Side-chain changes in a nanobody designed against a HicB-like antitoxin

The target was a HicB-like antitoxin of toxin-antitoxin system domain-containing protein from Lactobacillaceae.

Target sequence: MKDVKVVYPIIIIKDPNDKSVPYIVSIPNLGGYTQGTSIENSIEMGRDFIGLKVLDLIEDGGSVPKSVYSLPDTKPNELATLVDVNISAYRRQHDSHPVKKTVNIPNYLNEKGIESNLNFSQLLTKALEEKFGIKK

Starting nanobody, numbered sequentially along the chain: EVQLVESGGGVVQPGRSLRLSCAASGFLSKRYLEHWVRQAPGKGLEWIGNIFGPHHTFYNPSLKSLVTISRDDSTNTLYLQMNSLRAEDTAIYYCARGHFRLRHLGGGYWGKGTLVTVSS

Modelled complex:
Amino acid sequence: MKDVKVVYPIIIIKDPNDKSVPYIVSIPNLGGYTQGTSIENSIEMGRDFIGLKVLDLIEDGGSVPKSVYSLPDTKPNELATLVDVNISAYRRQHDSHPVKKTVNIPNYLNEKGIESNLNFSQLLTKALEEKFGIKK
Amino acid sequence: EVQLVESGGGVVQPGRSLRLSCAASGFLSKRYLEHWVRQAPGKGLEWIGNIFGPHHTFYNPSLKSLVTISRDDSTNTLYLQMNSLRAEDTAIYYCARGHFRLRHLGGGYWGKGTLVTVSS
Repeated sequence: MKDVKVVYPIIIIKDPNDKSVPYIVSIPNLGGYTQGTSIENSIEMGRDFIGLKVLDLIEDGGSVPKSVYSLPDTKPNELATLVDVNISAYRRQHDSHPVKKTVNIPNYLNEKGIESNLNFSQLLTKALEEKFGIKK
Repeated sequence: EVQLVESGGGVVQPGRSLRLSCAASGFLSKRYLEHWVRQAPGKGLEWIGNIFGPHHTFYNPSLKSLVTISRDDSTNTLYLQMNSLRAEDTAIYYCARGHFRLRHLGGGYWGKGTLVTVSS
């Protein structure tokens, strides 16, 4: 299946009074803002905002806004750039839909888990996240 | 539907820190912006900042160095951390869910507020 990709402009706005998080990132076509610690981080934050927002729209049964290939007008303290997002890849990374798996474990571990009121699903999830280097 | 309940207010001395909580019944949807807003006695509403998703925050520039907004999706709880509190931070603090800008919050859900009094 072919991946779905979108493109939108972001506007990176320098805040001269904030040395720790000096950039505001505007995503005008999706109606939102985020922040960045550098130009590079600002692009990354804008891309992530777009991914989350578009994924929310899809999950609500809405339509993905058409891509925009033009840059908006900017003021002297602003920088605009186009950002592409692979929505299909983003969806795969953020699919938290639970599935059932049947597994065999040694009974002595099963009994210890029951005695301590262990959440087996949560423990397995954390172990898989660690195995694959996924932070939540 | 969604109900928002703020907590953590009270009397605090100047220079101290305070963390407010906003518990939501139902769920905190990643489709909404969640905001903190305050109203000092005799003043209008002042927008503090918002959060979208786990990491996309945006703050009122005048408060940016003093506040941090965070969210814990596992508990459906929104937080406001305030540092170096001053008497002028005395206000009722509200969490809200709705549109991005303050003028759009009229169509959203609001909590009842929690009072923070900064006093010696």

All structures and outcomes here were predicted rather than measured, and real binding may differ.

Trial 1. The binding call for H56S+F58D, both in the binder's CDR2 loop, was a large predicted loss against the starting design, which served as the reference. Binder His56 had hydrogen-bonded to target Thr34, Asp48 and the Phe49 backbone while resting against Met45, and binder Phe58 had lain against target Ile24 and Tyr33. With both rings replaced by small polar groups, the nanobody could not be placed reliably. The pair did not reveal each mutation's share of the loss and was dropped.

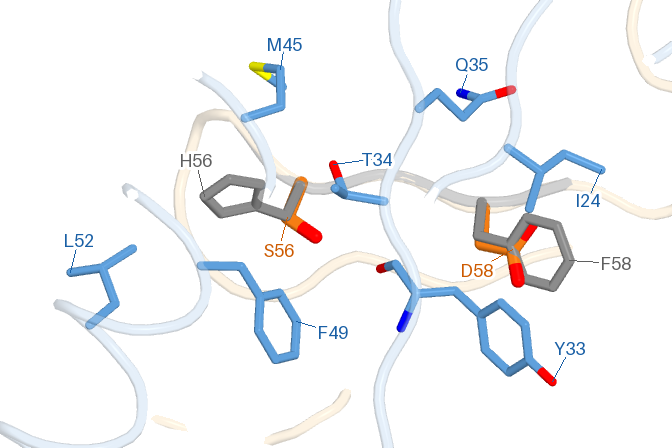
H56S+F58D laid onto the reference pose near target Ile24, Tyr33, Thr34 and Met45, with old side chains gray, new ones orange and target residues blue. Each close-up shows one of several predicted models, with close polar atoms joined by dashes; some don't hold up in repeat predictions, and the text doesn't count them.

Trial 2. F58D alone seemed to hurt predicted binding severely, so it was not kept. Even with binder His56 intact, no dependable complex emerged. Target Ile24 and Tyr33 offered a largely nonpolar surface, and a short, charged aspartate was probably a poor substitute for the ring that had covered it.

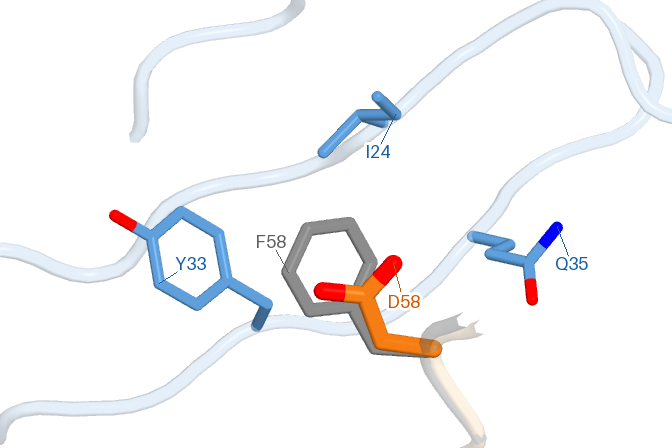
F58D beside target Ile24, Tyr33 and Gln35.

Trial 3. The K30R variant, set against the reference, was predicted to bind about equally well. In CDR1, binder Lys30 had only grazed target Asp56 and Glu59, and arginine merely brushed target Leu52. Exchanging one long, positive side chain for another apparently mattered little at such a loosely engaged position, and lysine stayed.

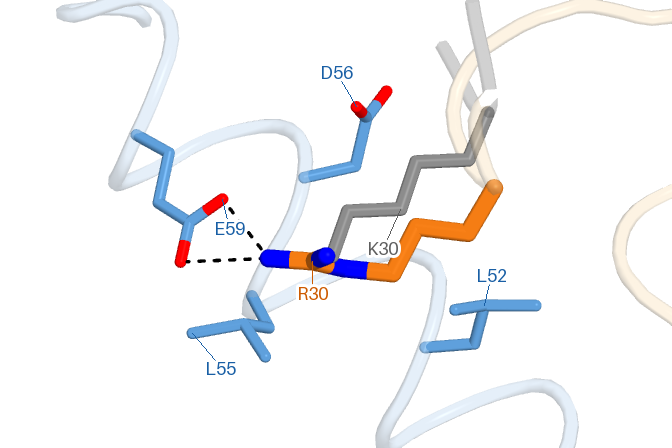
K30R with target Leu52, Leu55, Asp56 and Glu59.

Trial 4. For F52Y, the call was a large gain in predicted binding. Binder Phe52, in CDR2, had nestled against target Phe49, Leu52 and Lys53 on a helix. Tyrosine kept that packing and added a hydrogen bond to target Asp56. The two side chains differ only by a hydroxyl, so the gain plausibly came from reaching a polar partner without sacrificing the ring's fit. This variant became the reference.

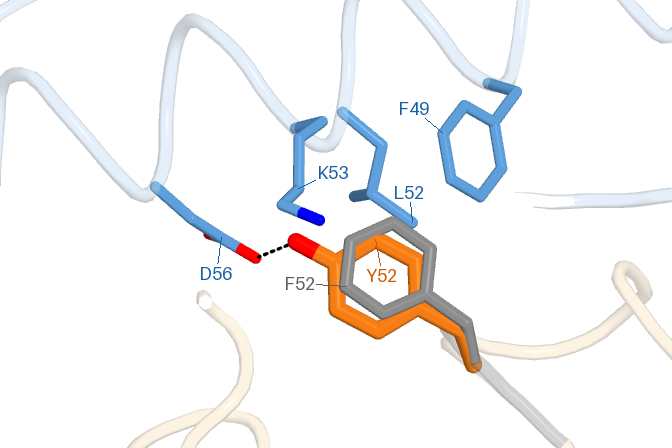
F52Y among target Phe49, Leu52, Lys53 and Asp56.

Trial 5. G53L+H56Y appeared to do great harm to modelled binding and was set aside. Binder Gly53 in CDR2 had made only glancing contact with target Leu52, whereas binder His56 had both packed and hydrogen-bonded around target Thr34 and Asp48. The variant had no trustworthy placement. Both mutations added bulk, which made crowding a possible cause, but neither could be singled out here.

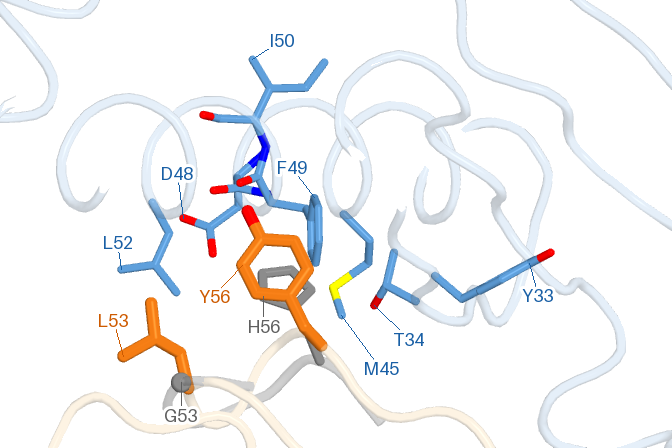
G53L+H56Y overlaid on the reference pose, with target Thr34, Met45, Asp48, Phe49 and Leu52.

Trial 6. Compared with the reference, H56F was expected to be a far weaker binder, and its position on the target was uncertain. Phenylalanine preserved a flat aromatic ring but lacked the nitrogens through which histidine could hydrogen-bond to target Thr34 and Asp48. This suggested that aromatic character alone was insufficient at the site. Histidine was retained.

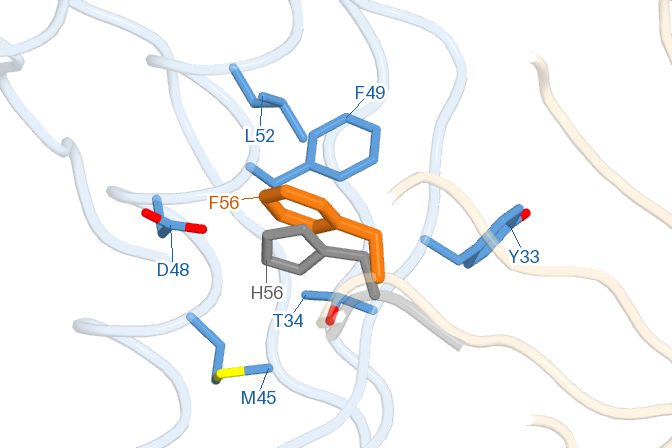
H56F placed on the reference pose beside target Thr34, Met45, Asp48 and Phe49.

Trial 7. The prediction for R31K was a loss of binding. In the reference, Arg31 of the binder's CDR1 lay against target Leu52 and Asp56 and formed a salt bridge with the latter. Lysine still touched Asp56, but its salt bridge went to target Asp60, the Leu52 contact disappeared and the nanobody shifted. Since the charge was unchanged, arginine's reach and broad guanidinium group probably mattered. Arginine stayed.

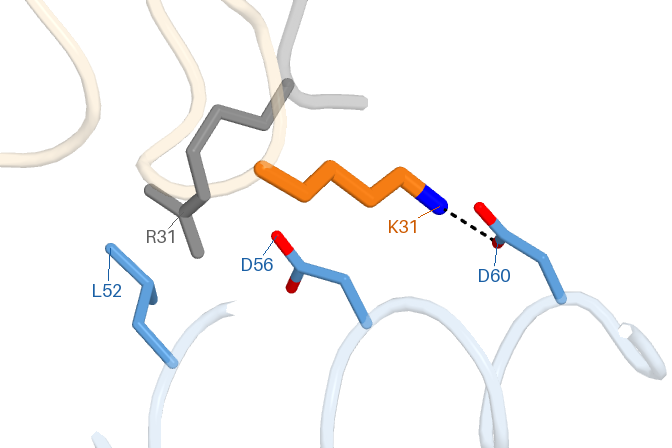
R31K with target Leu52, Asp56 and Asp60.

Trial 8. R103L seemed not to matter for computed binding. Binder Arg103, in CDR3, had scarcely reached target Gly31, and leucine made no lasting contact with the target. There was apparently little interaction to lose and none gained by making the position hydrophobic. The reference was unchanged.

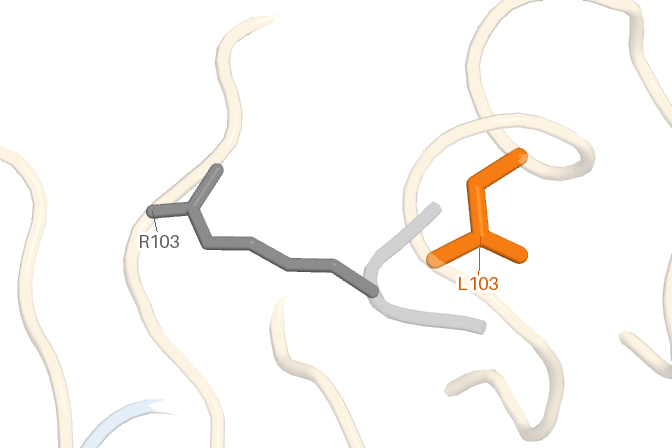
R103L with the earlier binder laid onto the new pose and no target residue near enough to draw.

Trial 9. The Y52W variant was modelled as a much weaker binder than the reference and was rejected. Binder Tyr52 had combined packing along the target helix with a hydrogen bond to Asp56, but tryptophan left the complex poorly defined. Its larger, fused ring may have fitted badly among target Phe49, Leu52 and Lys53, and it offered no hydroxyl at the tip.

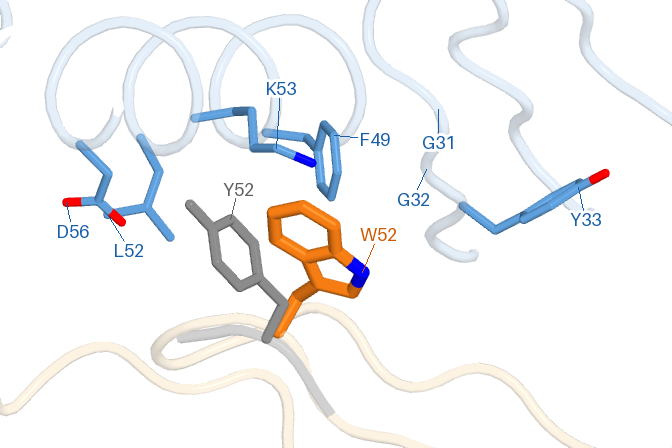
Y52W superimposed on the reference pose near target Tyr33, Phe49, Leu52, Lys53 and Asp56.

Trial 10. The binding call for Y52L was a predicted loss. Leucine still rested against target Phe49, Leu52 and Lys53 but could not hydrogen-bond to Asp56. The nanobody also moved: binder Arg31 stopped packing against target Asp56, while binder Thr57 lost its hydrogen bond, and Tyr59 its packing, with target Gln35. Tyrosine therefore seemed to help position other parts of the interface, and it was kept.

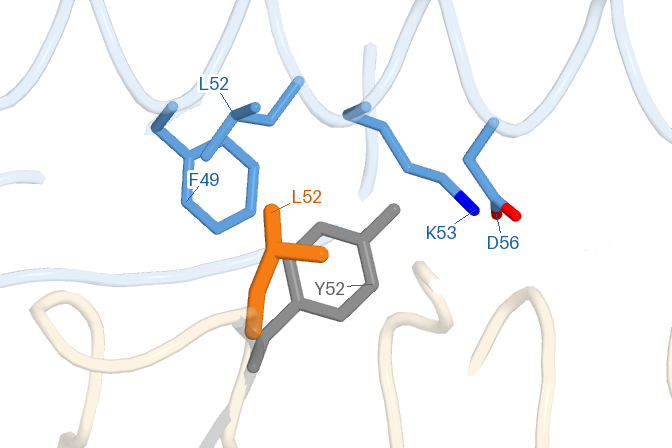
Y52L among target Phe49, Leu52, Lys53 and Asp56.

Trial 11. F58N looked very damaging to predicted binding and was not carried forward. Without the binder's phenyl ring against target Ile24 and Tyr33, no convincing bound arrangement was found. Asparagine resembles aspartate in size but is neutral, so the earlier F58D loss was unlikely to reflect charge alone. Removal of a large nonpolar surface fitted both results.

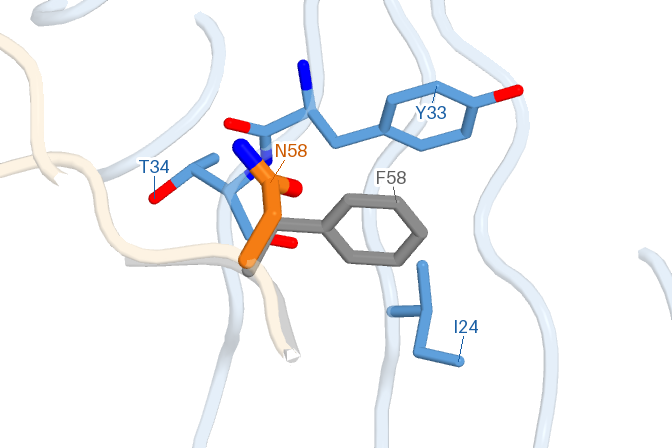
F58N laid onto the reference pose beside target Ile24, Tyr33 and Thr34.

Trial 12. Set against the reference, Y52H was predicted to bind far more weakly, and the nanobody could not be located with confidence. Histidine is aromatic and can form hydrogen bonds, but it is shorter and more polar than tyrosine. It may have neither reached target Asp56 nor suited target Phe49 and Leu52, which would explain why nonpolar leucine had cost less. Tyrosine remained.

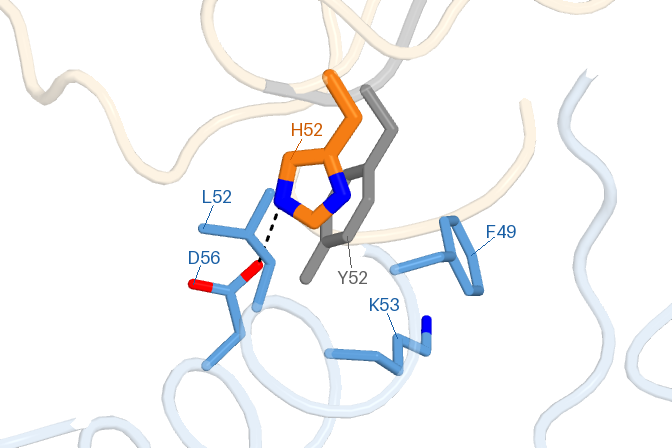
Y52H with target Phe49, Leu52, Lys53 and Asp56.

Trial 13. For F58D, now made in the design carrying F52Y, the call was again a large loss of computed binding. The ring that had covered target Ile24 and Tyr33 was gone, and no reliable complex remained. The benefit of binder Tyr52 evidently could not compensate, and the mutation was discarded.

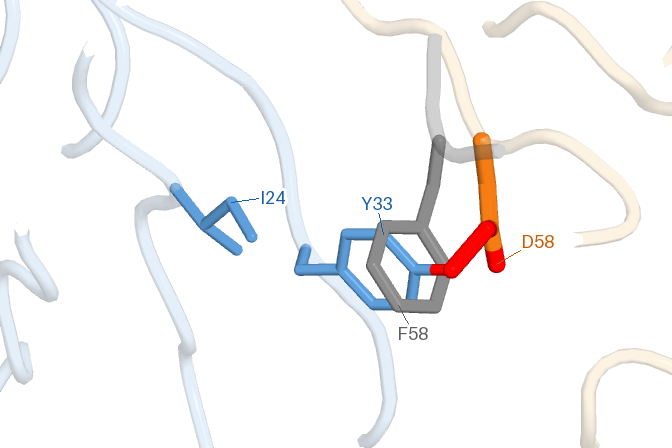
F58D next to target Ile24 and Tyr33.

Trial 14. T57L, in CDR2, seemed to help predicted binding. Binder Thr57 had hydrogen-bonded to Gln35 on a target strand, and leucine leaned against that residue instead, while binder Tyr59 lost its own contact with it. Elsewhere, binder Lys30 gained a salt bridge to target Glu59, and binder His55 gained packing with target Met45 and a hydrogen bond to Asp48. Giving up a hydrogen bond may thus have allowed a better overall fit. This variant became the reference.

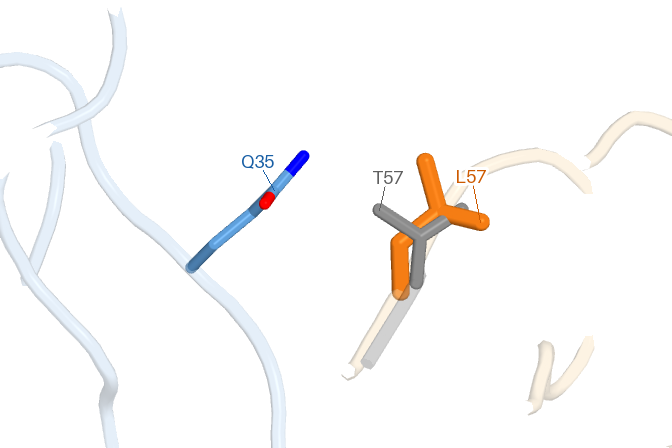
T57L beside target Gln35.

Trial 15. The H56Y variant was expected to bind much more weakly than the new reference and was dropped. With no credible placement even when binder Gly53 was intact, this mutation was harmful by itself. Tyrosine can hydrogen-bond, but its hydroxyl sits well beyond histidine's nitrogens and probably could not reproduce their bonds to target Thr34 and Asp48.

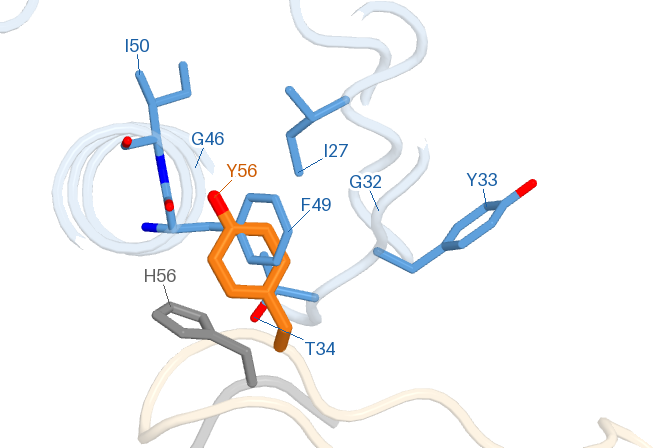
H56Y overlaid on the reference pose near target Tyr33, Thr34, Gly46 and Phe49.

Trial 16. The prediction for Y52M+H56L was a large loss of binding, so the reference stood. Flexible, nonpolar side chains replaced the binder rings on which hydrogen bonds to target Asp56, Thr34 and Asp48 had depended, and the complex became uncertain. Earlier trials had shown both positions to be sensitive, but neither of these mutations was tested alone.

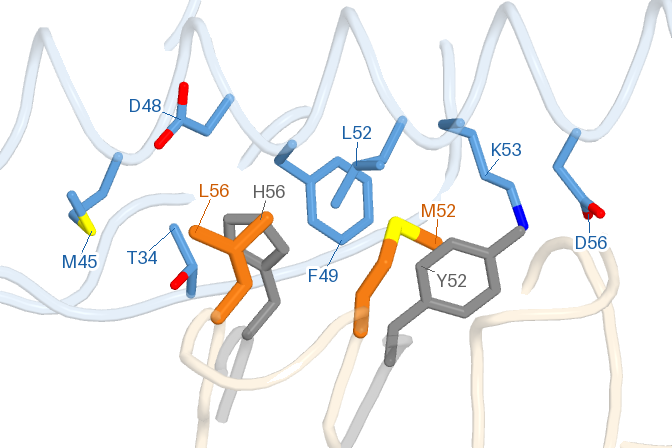
Y52M+H56L with target Thr34, Asp48, Phe49, Lys53 and Asp56.

Trial 17. H56R appeared to hurt modelled binding badly and was not adopted. Although a positive charge could in principle pair with target Asp48, the variant had no well-defined place on the target. Long, flexible arginine probably could not match the compact mix of hydrogen bonding and packing that histidine had made among target Thr34, Met45, Asp48 and Phe49.

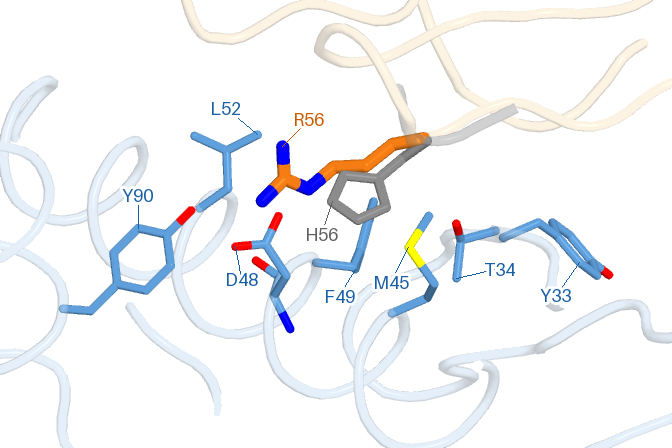
H56R placed on the reference pose among target Thr34, Met45, Asp48 and Phe49.

Trial 18. The S29Y+R103A variant, set against the reference, was predicted to be a stronger binder and was kept. In CDR1, binder Ser29 had only skimmed target Asp60, whereas tyrosine packed against it. Binder position 103 made no persistent target contact before or after, but nearby Phe100 gained a backbone hydrogen bond to target Lys53 and packing with Lys53 and Asp56. The new ring, a resettling of CDR3 around alanine, or both could have contributed, as neither mutation was isolated.

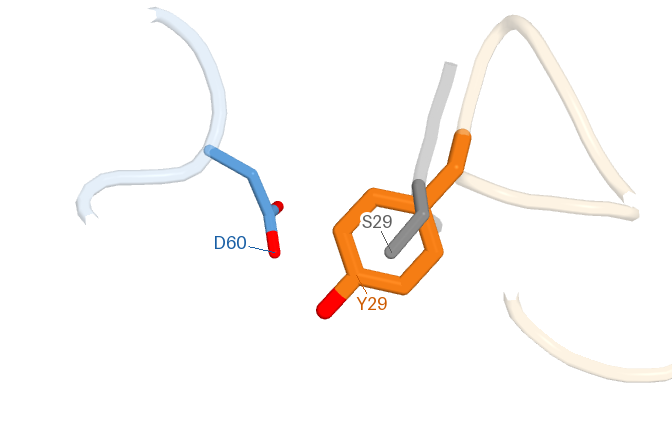
S29Y beside target Asp60.

The best design carried S29Y+F52Y+T57L+R103A. It was predicted to bind far better than the start, with a confidently modelled interface.

Its sequence: EVQLVESGGGVVQPGRSLRLSCAASGFLYKRYLEHWVRQAPGKGLEWIGNIYGPHHLFYNPSLKSLVTISRDDSTNTLYLQMNSLRAEDTAIYYCARGHFRLAHLGGGYWGKGTLVTVSS

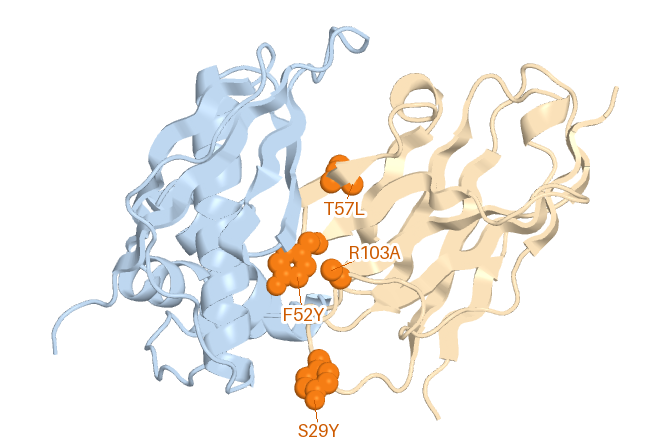
The whole final complex, with the target pale blue, the binder pale orange and side chains that differ from the start as orange spheres.

The predictions favored an interface built on the binder's CDR2. Position 52 did best as tyrosine, packing against target Phe49, Leu52 and Lys53 while hydrogen-bonding to Asp56. Binder position 56 called for histidine, compact and able to bond to target Thr34 and Asp48, and position 58 for a nonpolar ring over target Ile24 and Tyr33. Between them, leucine at 57 was preferred to threonine against target Gln35.

Around this core, the favored design met acidic target residues with positive side chains: binder Lys30 with Glu59, Arg31 with Asp56, Arg101 with Asp60, and framework Lys64 with Asp15 and Asp18. Binder Tyr29, His55 and Phe100 added packing, though their separate contributions were not tested. The single mutations at binder positions 30 and 103 made little difference.

The predictions argued against small polar residues at binder position 58, any tested replacement of His56, tryptophan, histidine or leucine in place of Tyr52, and lysine in place of Arg31. At closely engaged positions, keeping a residue's charge or aromatic character was not enough, and its shape and hydrogen-bonding reach also seemed to count.